# Binding a charged helical face of a Streptomyces activator domain

How does a small protein grip a surface where leucines and alanines lie among arginines and acidic side chains? Covering the nonpolar patches means also accommodating charges that are otherwise comfortable in water. This is the problem posed by a helical site on a Streptomyces protein containing a bacterial transcriptional activator domain.

Target sequence: MPTGPLLDTEILGIEEGRARALELRVEADLRLGRHADLIGELRMLVARHPLHESFHAQLMIALCRSGHNWRALEVYQQLRATLVGELGVEPSGRIQRLHQEVLNGDQGRLSDSSPEPELLLRAG

Starting binder, a 66-residue, three-helix miniprotein: SDFFERYFGSSGPSERELELFVAKARELLEEVDEAEDESALTYEYSEEKLFEIAAETRDEAEREAQ

The predicted pose of the binder on its target:
Amino acid sequence: MPTGPLLDTEILGIEEGRARALELRVEADLRLGRHADLIGELRMLVARHPLHESFHAQLMIALCRSGHNWRALEVYQQLRATLVGELGVEPSGRIQRLHQEVLNGDQGRLSDSSPEPELLLRAG
Amino acid sequence: SDFFERYFGSSGPSERELELFVAKARELLEEVDEAEDESALTYEYSEEKLFEIAAETRDEAEREAQ
């Protein structure tokens, strides 16, 4: 059984590809309105991929669409803490905009018939 | 840009295309997880494979609409 750098590189590539396939599958499920069913899986995905901005964004969207805006804010803060602590960087502009939409309370008002923000509606 | 908009255009996939994509992606992920031989699986998780699934999704949805 080879344990050299090529095998380790192939394992990392497979795991990155698997994460990409999951990201796209979850994105399709979000576009289908299946947000409540995704929360448990997305919590596992962010725990396993603590620097993965797209999984965190997807979890924030699912939580907001389920009326759990406070928990979506906690998800953002944990991602930011991890990015700053591990990489010394702020989150991307895209997820910062999503965070601002959650802070503006638009998702809390969506259960009250307020229009959804563009980023939350697009699920991405 | 977004994978779905790149393949399906700015209008994006239909609801049926999304349903089919979810089903095919779940099947891929289950098959690969059950295989346990990670060294053989680089292509199955490649961007090319994901585009193939998108193309199969569009073709199947079109056949159903005829």

All structures and binding outcomes here are computed predictions, and none comes from an assay. Each candidate makes swaps in the reference, the best binder so far, and is compared with it. The swaps come in pairs, so neither partner can be credited or blamed alone.

## Helix 2 and the binder's loops

What follows from changing proline 13 to serine and valine 22 to leucine? Binder Pro13 grazes target Arg31, while Val22 rests on target Arg25, Ala28 and Asp29.

Result: Predicted affinity is far lower. Leu22 keeps valine's partners, but Ser13 makes no steady contact, and binder Glu5 loses its salt bridge to target Arg31. Crowding by leucine or a looser loop could be responsible.

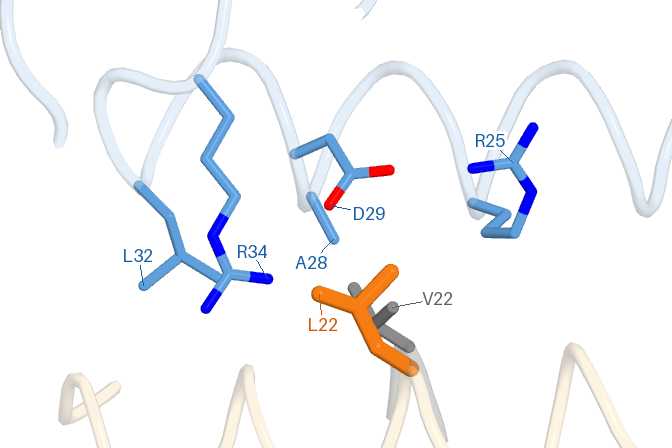
Valine 22 to leucine near target Arg25, Ala28 and Asp29, with the old side chain gray, the new one orange and target residues blue. Each close-up shows one of several predicted models, with close polar atoms joined by dashes; some don't hold up in repeat predictions, and the text doesn't count them.

What about valine 22 to tyrosine with leucine 41 to tyrosine? The valine sits against target Arg25, Ala28 and Asp29, and the leucine against target Ile14.

Result: The predicted effect is strongly negative. No reliable binding arrangement emerges, so contacts cannot explain it, though the rings may be too bulky.

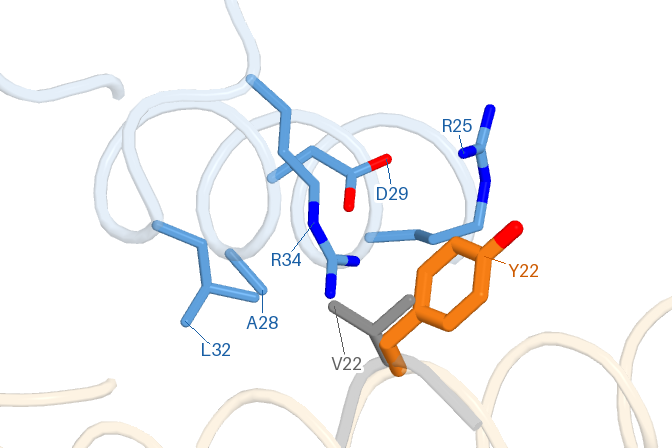
Valine 22 to tyrosine beside target Arg25, Ala28 and Asp29.

Suppose we swap glutamate 38 to proline and glutamate 47 to glutamine? Binder Glu38 brushes target Ile14, and Glu47 forms a salt bridge with target Arg20.

Result: Predicted affinity is higher, and this candidate becomes the reference. Pro38 lightly meets target Leu6 and Ile14, while Gln47 has no steady partner. Binder Tyr45 loses contacts as Val32, Tyr43 and Ser46 gain target Arg18, Glu16 and Gly17, respectively. Proline may stiffen the loop and help reseat helix 3.

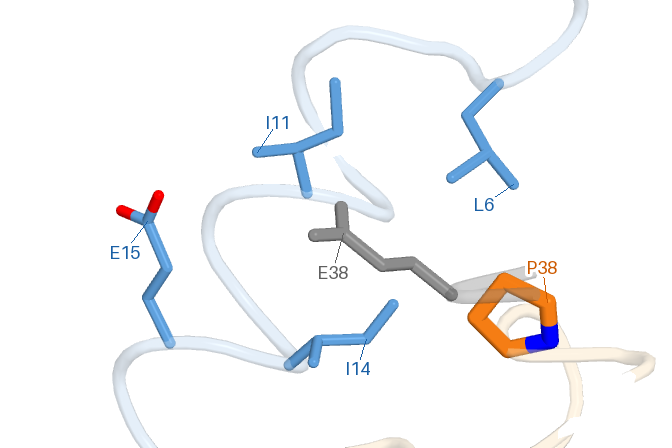
Glutamate 38 to proline near target Leu6 and Ile14.

How do arginine 26 to tyrosine and leucine 29 to tyrosine fare? Binder Arg26 pairs with target Asp29 while lying against the like-charged Arg25. Leu29 covers target Ala21 and Leu22.

Result: The predicted effect is negative. Tyr26 hydrogen-bonds to target Arg25, and Tyr29 to the backbone of target Ala21. These bonds apparently fail to repay the lost salt bridge and weakened packing nearby.

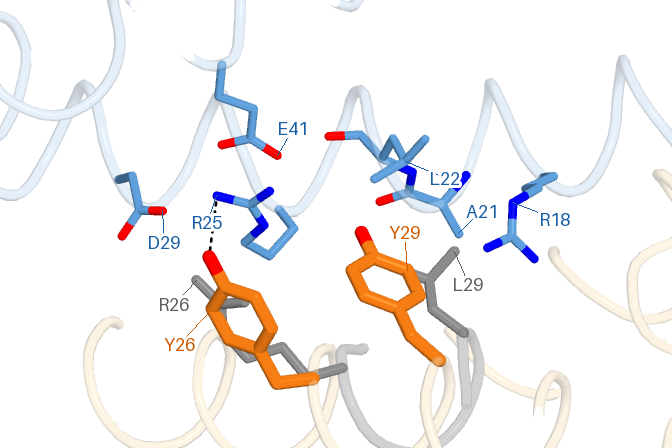
Leucine 29 to tyrosine and arginine 26 to tyrosine, with target Ala21, Leu22, Arg25 and Asp29.

What comes of valine 32 to glutamine and threonine 42 to tyrosine? Binder Val32 leans on target Arg18, and Thr42 skims target Gly13.

Result: This candidate has lower predicted affinity. Tyr42 covers target Gly13 and Ile14, but Gln32 lets go of the arginine, and binder Tyr43 and Ser46 lose contacts. A polar amide may be a poor match for arginine's hydrocarbon stem.

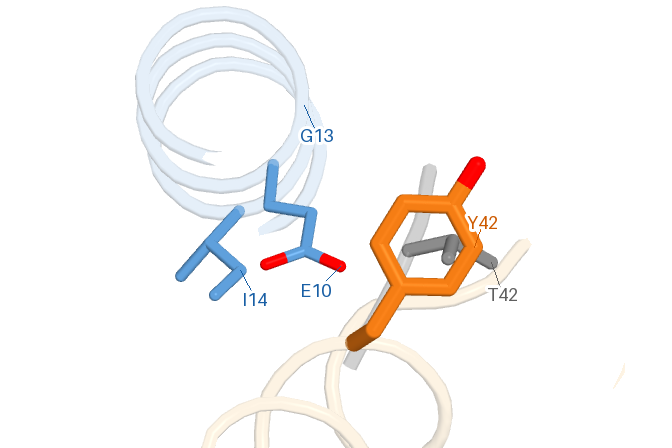
Threonine 42 to tyrosine beside target Glu10, Gly13 and Ile14.

What if the swaps are glutamate 19 to alanine and leucine 41 to asparagine? Binder Glu19 lies against target Leu32, while Leu41 now only grazes target Gly13 and Ile14.

Result: Predicted affinity is lower. Ala19 hardly reaches its leucine partner, and Asn41 makes no lasting contact. Both swaps remove nonpolar surface, which probably loosens the two ends of the interface.

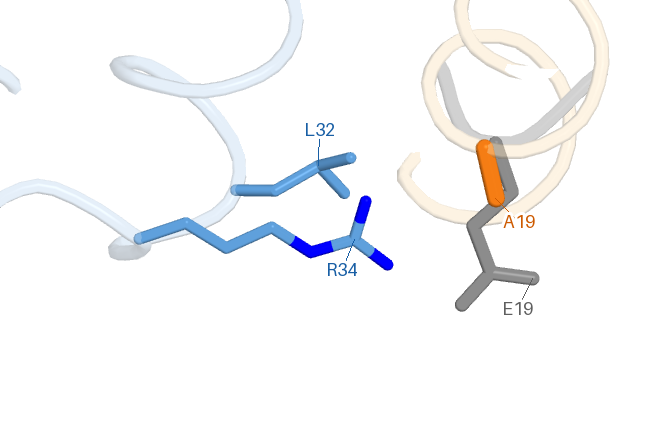
Glutamate 19 to alanine near target Leu32 and Arg34.

## Helix 1 and the ends of helix 2

How does the binder respond to phenylalanine 4 to leucine and threonine 42 to aspartate? Phe4 spans target Leu24, Glu27, Ala28 and Arg31, whereas Thr42 just reaches target Gly13.

Result: The pair has a negative predicted effect. Leu4 misses target Leu24, binder Glu5 loses its salt bridge, and Asp42 remains peripheral. Leucine may fill this broad patch less well than a flat ring.

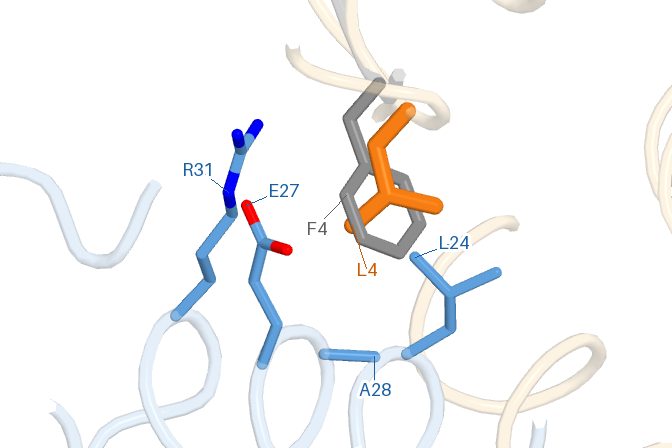
Phenylalanine 4 to leucine against target Leu24, Glu27, Ala28 and Arg31.

What do phenylalanine 3 to glutamate and glutamate 19 to arginine do? Binder Phe3 touches target Leu24, and Glu19 touches target Leu32.

Result: Predicted affinity comes out lower. Glu3 trades nonpolar packing for a salt bridge with target Arg20, close to the acidic target Glu23. Arg19 keeps its leucine contact but approaches target Arg34. Repulsion at either spot could outweigh the new bridge.

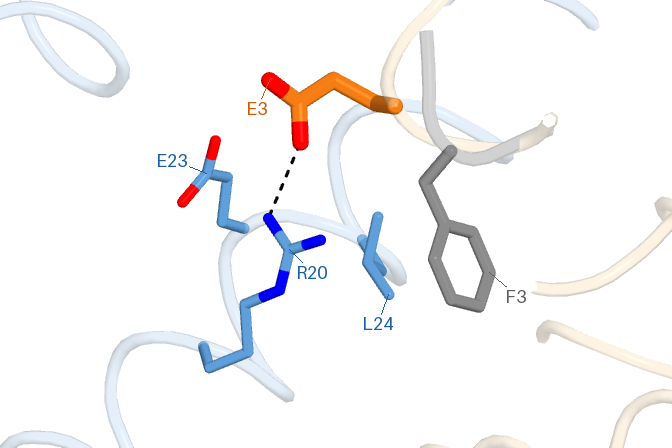
Phenylalanine 3 to glutamate among target Arg20, Glu23 and Leu24.

Where do glutamate 15 to arginine and valine 32 to leucine lead? Binder Glu15 rests on target Leu32, and binder Val32 on target Arg18.

Result: The predicted effect is positive, making this the new reference. Arg15 keeps the packing and hydrogen-bonds to the backbone of target Leu32, despite nearby target Arg34. Binder Leu32 stays on target Arg18, and binder Leu41 regains target Ile14. The backbone bond and a larger nonpolar side chain may secure opposite ends of helix 2.

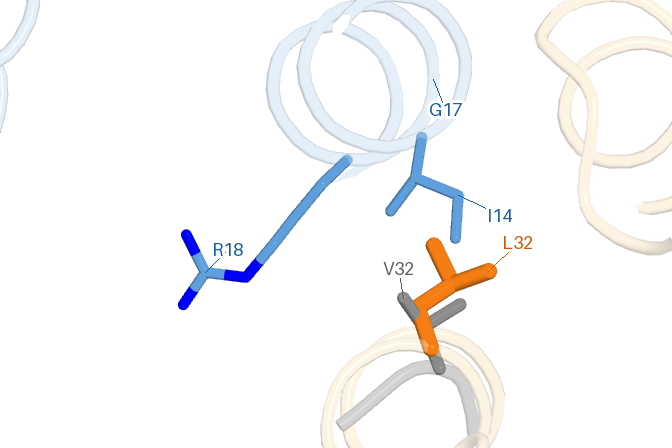
Valine 32 to leucine near target Ile14, Gly17 and Arg18.

## Around target Leu24, Ala28 and Arg20

What happens with valine 22 to serine and leucine 50 to isoleucine? Val22 contacts target Arg25, Ala28 and Asp29, and Leu50 contacts target Arg20, Ala21 and Leu24.

Result: Predicted affinity is about the same, so the reference stays. Ser22 hydrogen-bonds to target Asp29, perhaps offsetting its lost packing, and Ile50 retains leucine's partners.

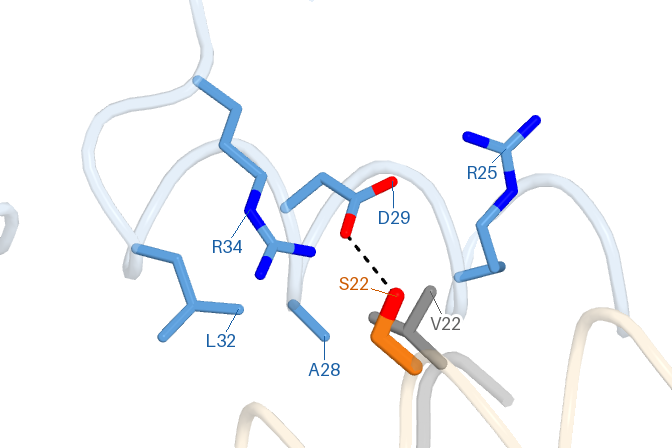
Valine 22 to serine beside target Arg25, Ala28 and Asp29.

And serine 39 to asparagine with glutamine 47 to tryptophan? Binder Ser39 brushes target Glu10, and Gln47 only just meets target Arg20.

Result: Here the predicted effect is negative. Trp47 lies against the arginine and Asn39 grazes target Leu6, but binder Pro38 and Tyr43 lose their contacts with target Ile14 and Gly17, respectively. The swaps may unsettle the loop and helix 3.

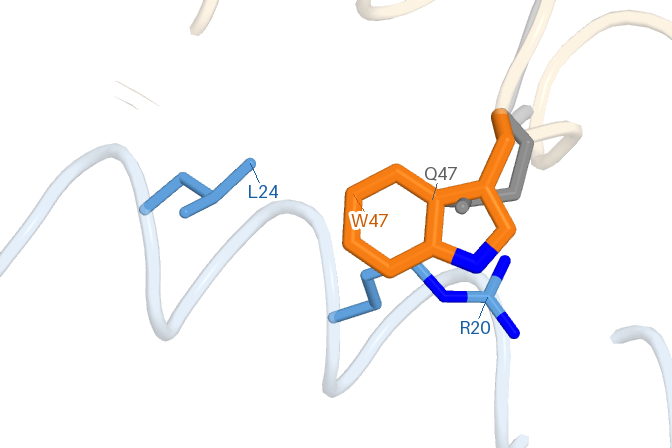
Glutamine 47 to tryptophan near target Arg20 and Leu24.

How do phenylalanine 4 to isoleucine and arginine 15 to methionine compare? Phe4 covers the patch from target Leu24 to Arg31, and Arg15 both packs against and hydrogen-bonds to target Leu32.

Result: Predicted affinity is lower. Ile4 retains only target Arg31. Met15 still packs, but its side chain cannot donate the hydrogen bond. Either loss could account for the decline.

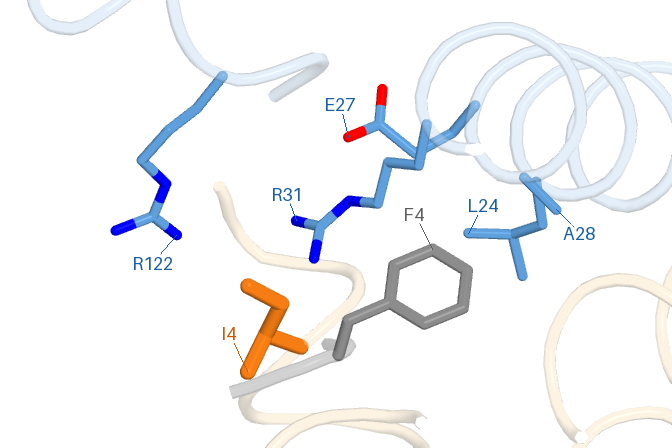
Phenylalanine 4 to isoleucine with target Leu24, Glu27, Ala28 and Arg31.

What if phenylalanine 4 to leucine accompanies leucine 18 to valine? Phe4 and Leu18 share target Ala28 and Arg31, and Leu18 also reaches target Leu32.

Result: The predicted effect is large and negative. Leu4 keeps the ring's partners this time, but Val18 loses target Arg31 and binder Phe3 leaves target Leu24. Shrinking two neighbors probably leaves their shared patch underfilled.

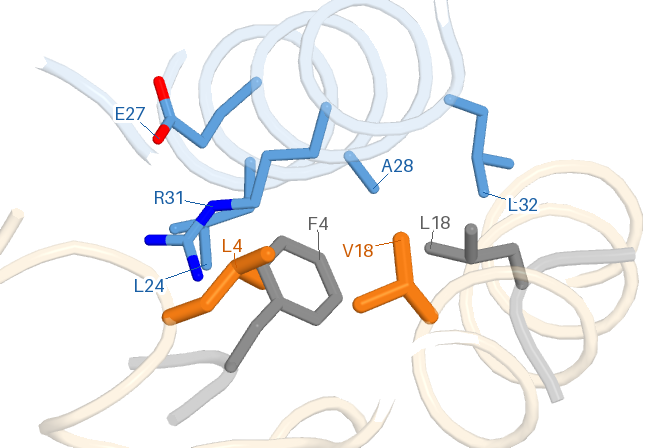
Phenylalanine 4 to leucine and leucine 18 to valine around target Ala28, Arg31 and Leu32.

What is the effect of phenylalanine 4 to glutamate and leucine 41 to phenylalanine? Phe4 lies across target Leu24, Glu27, Ala28 and Arg31, while Leu41 rests on target Ile14.

Result: The candidate's predicted affinity is lower. Glu4 forms a salt bridge with target Arg31 but abandons the rest, which binder Phe3 partly takes over. Phe41 merely skims target Ile14 and Gly17. An exposed ion pair seems insufficient to replace the packing.

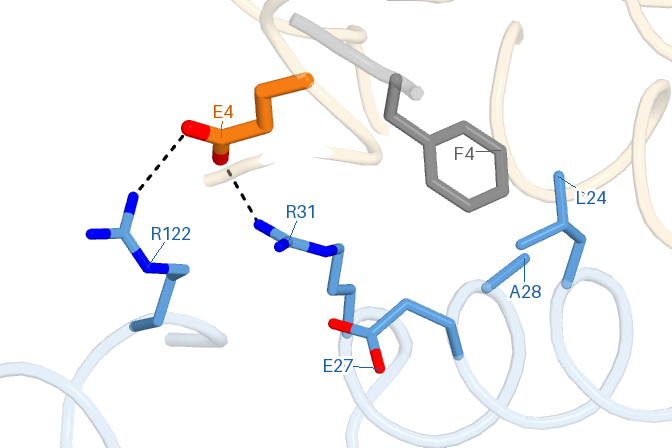
Phenylalanine 4 to glutamate beside target Leu24, Glu27, Ala28 and Arg31.

What follows from phenylalanine 21 to asparagine and leucine 28 to tyrosine? Binder Phe21 sits on target Leu24, and Leu28 lightly touches target Ala21.

Result: Predicted affinity is much lower. Asn21 only brushes target Ala28, and Tyr28 presses on target Ala21. The binder shifts, with Phe3 and Phe4 leaving target Leu24 for target Glu101 and Ile61. Phe21 plausibly supports the nonpolar cluster, although tyrosine's bulk could also force the move.

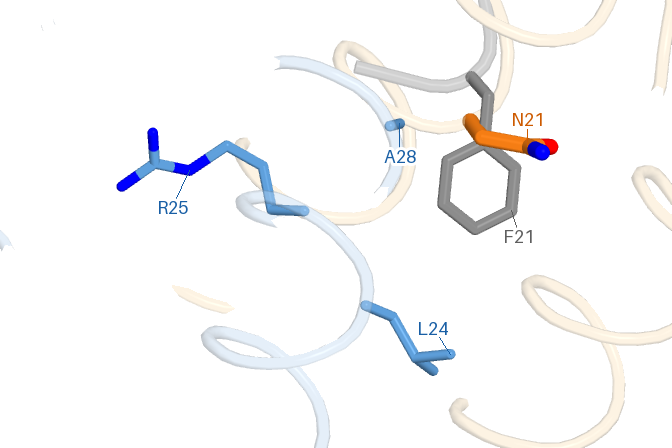
Phenylalanine 21 to asparagine near target Leu24, Arg25 and Ala28.

How about phenylalanine 4 to tyrosine and valine 22 to isoleucine? Phe4 spans target Leu24 to Arg31, and Val22 meets target Arg25, Ala28 and Asp29.

Result: The predicted effect is roughly neutral, and the reference is kept. Both residues preserve their contacts, probably because the ring and the branching near the backbone survive. Tyr4 adds a hydrogen bond to target Leu24's backbone, while binder Arg15 loses its own backbone bond.

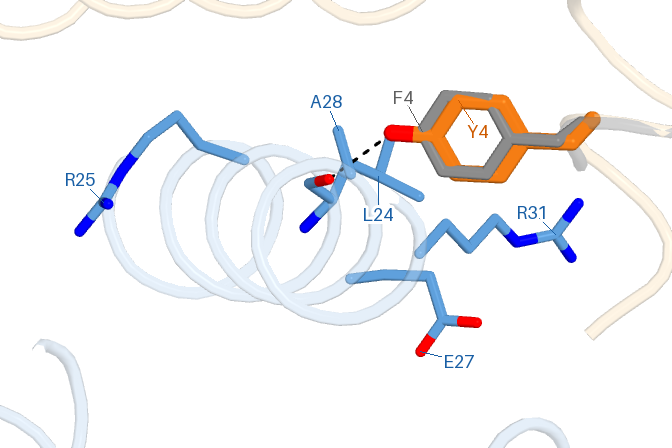
Phenylalanine 4 to tyrosine against target Leu24, Glu27, Ala28 and Arg31.

What results from leucine 28 to valine and tyrosine 43 to tryptophan? Binder Leu28 grazes target Ala21, and Tyr43 lies over target Glu16 and Gly17.

Result: Predicted affinity is lower. Trp43 extends to target Arg20, but Val28 has no steady contact and binder Pro38 loses target Ile14. The larger ring or a gap left by valine may disturb the fit.

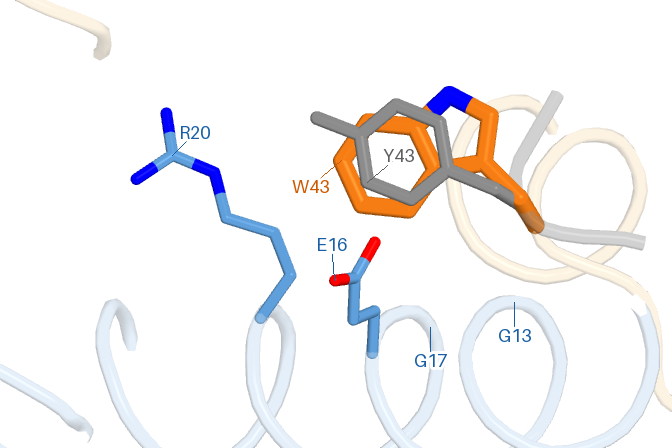
Tyrosine 43 to tryptophan near target Glu16, Gly17 and Arg20.

## The whole interface

The best design carries glutamate 15 to arginine, valine 32 to leucine, glutamate 38 to proline and glutamate 47 to glutamine. Its interface is modelled with confidence, and its predicted affinity is higher than the starting binder's.

Final sequence: SDFFERYFGSSGPSRRELELFVAKARELLEELDEAEDPSALTYEYSQEKLFEIAAETRDEAEREAQ

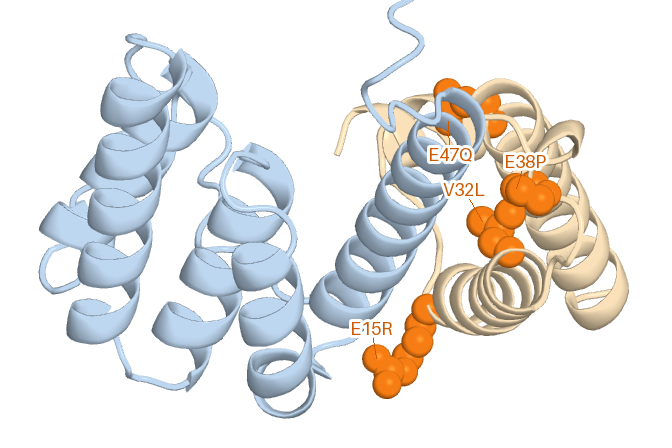
The final complex, with the target pale blue, the binder pale orange and side chains that differ from the start as orange spheres.

The predictions favor a nonpolar cluster of binder Phe3, Phe4, Leu18 and Phe21 over target Leu24, Ala28 and the stem of Arg31. Position 4 does best with an aromatic ring. Position 22 accepts valine, isoleucine or serine, whereas candidates with leucine or tyrosine there fare far worse. Binder Leu29, Leu32, Pro38, Leu41, Tyr43 and Leu50 continue the packing along the target helix.

Around this core, the favored design joins binder Arg15 to the backbone of target Leu32. It also pairs binder Glu5, Arg26 and Asp33 with target Arg31, Asp29 and Arg18, respectively. Subject to the uncertainty of paired swaps, the predictions argue against shrinking the cluster, trading its rings for charged or polar side chains, and adding bulky rings elsewhere merely to gain a contact.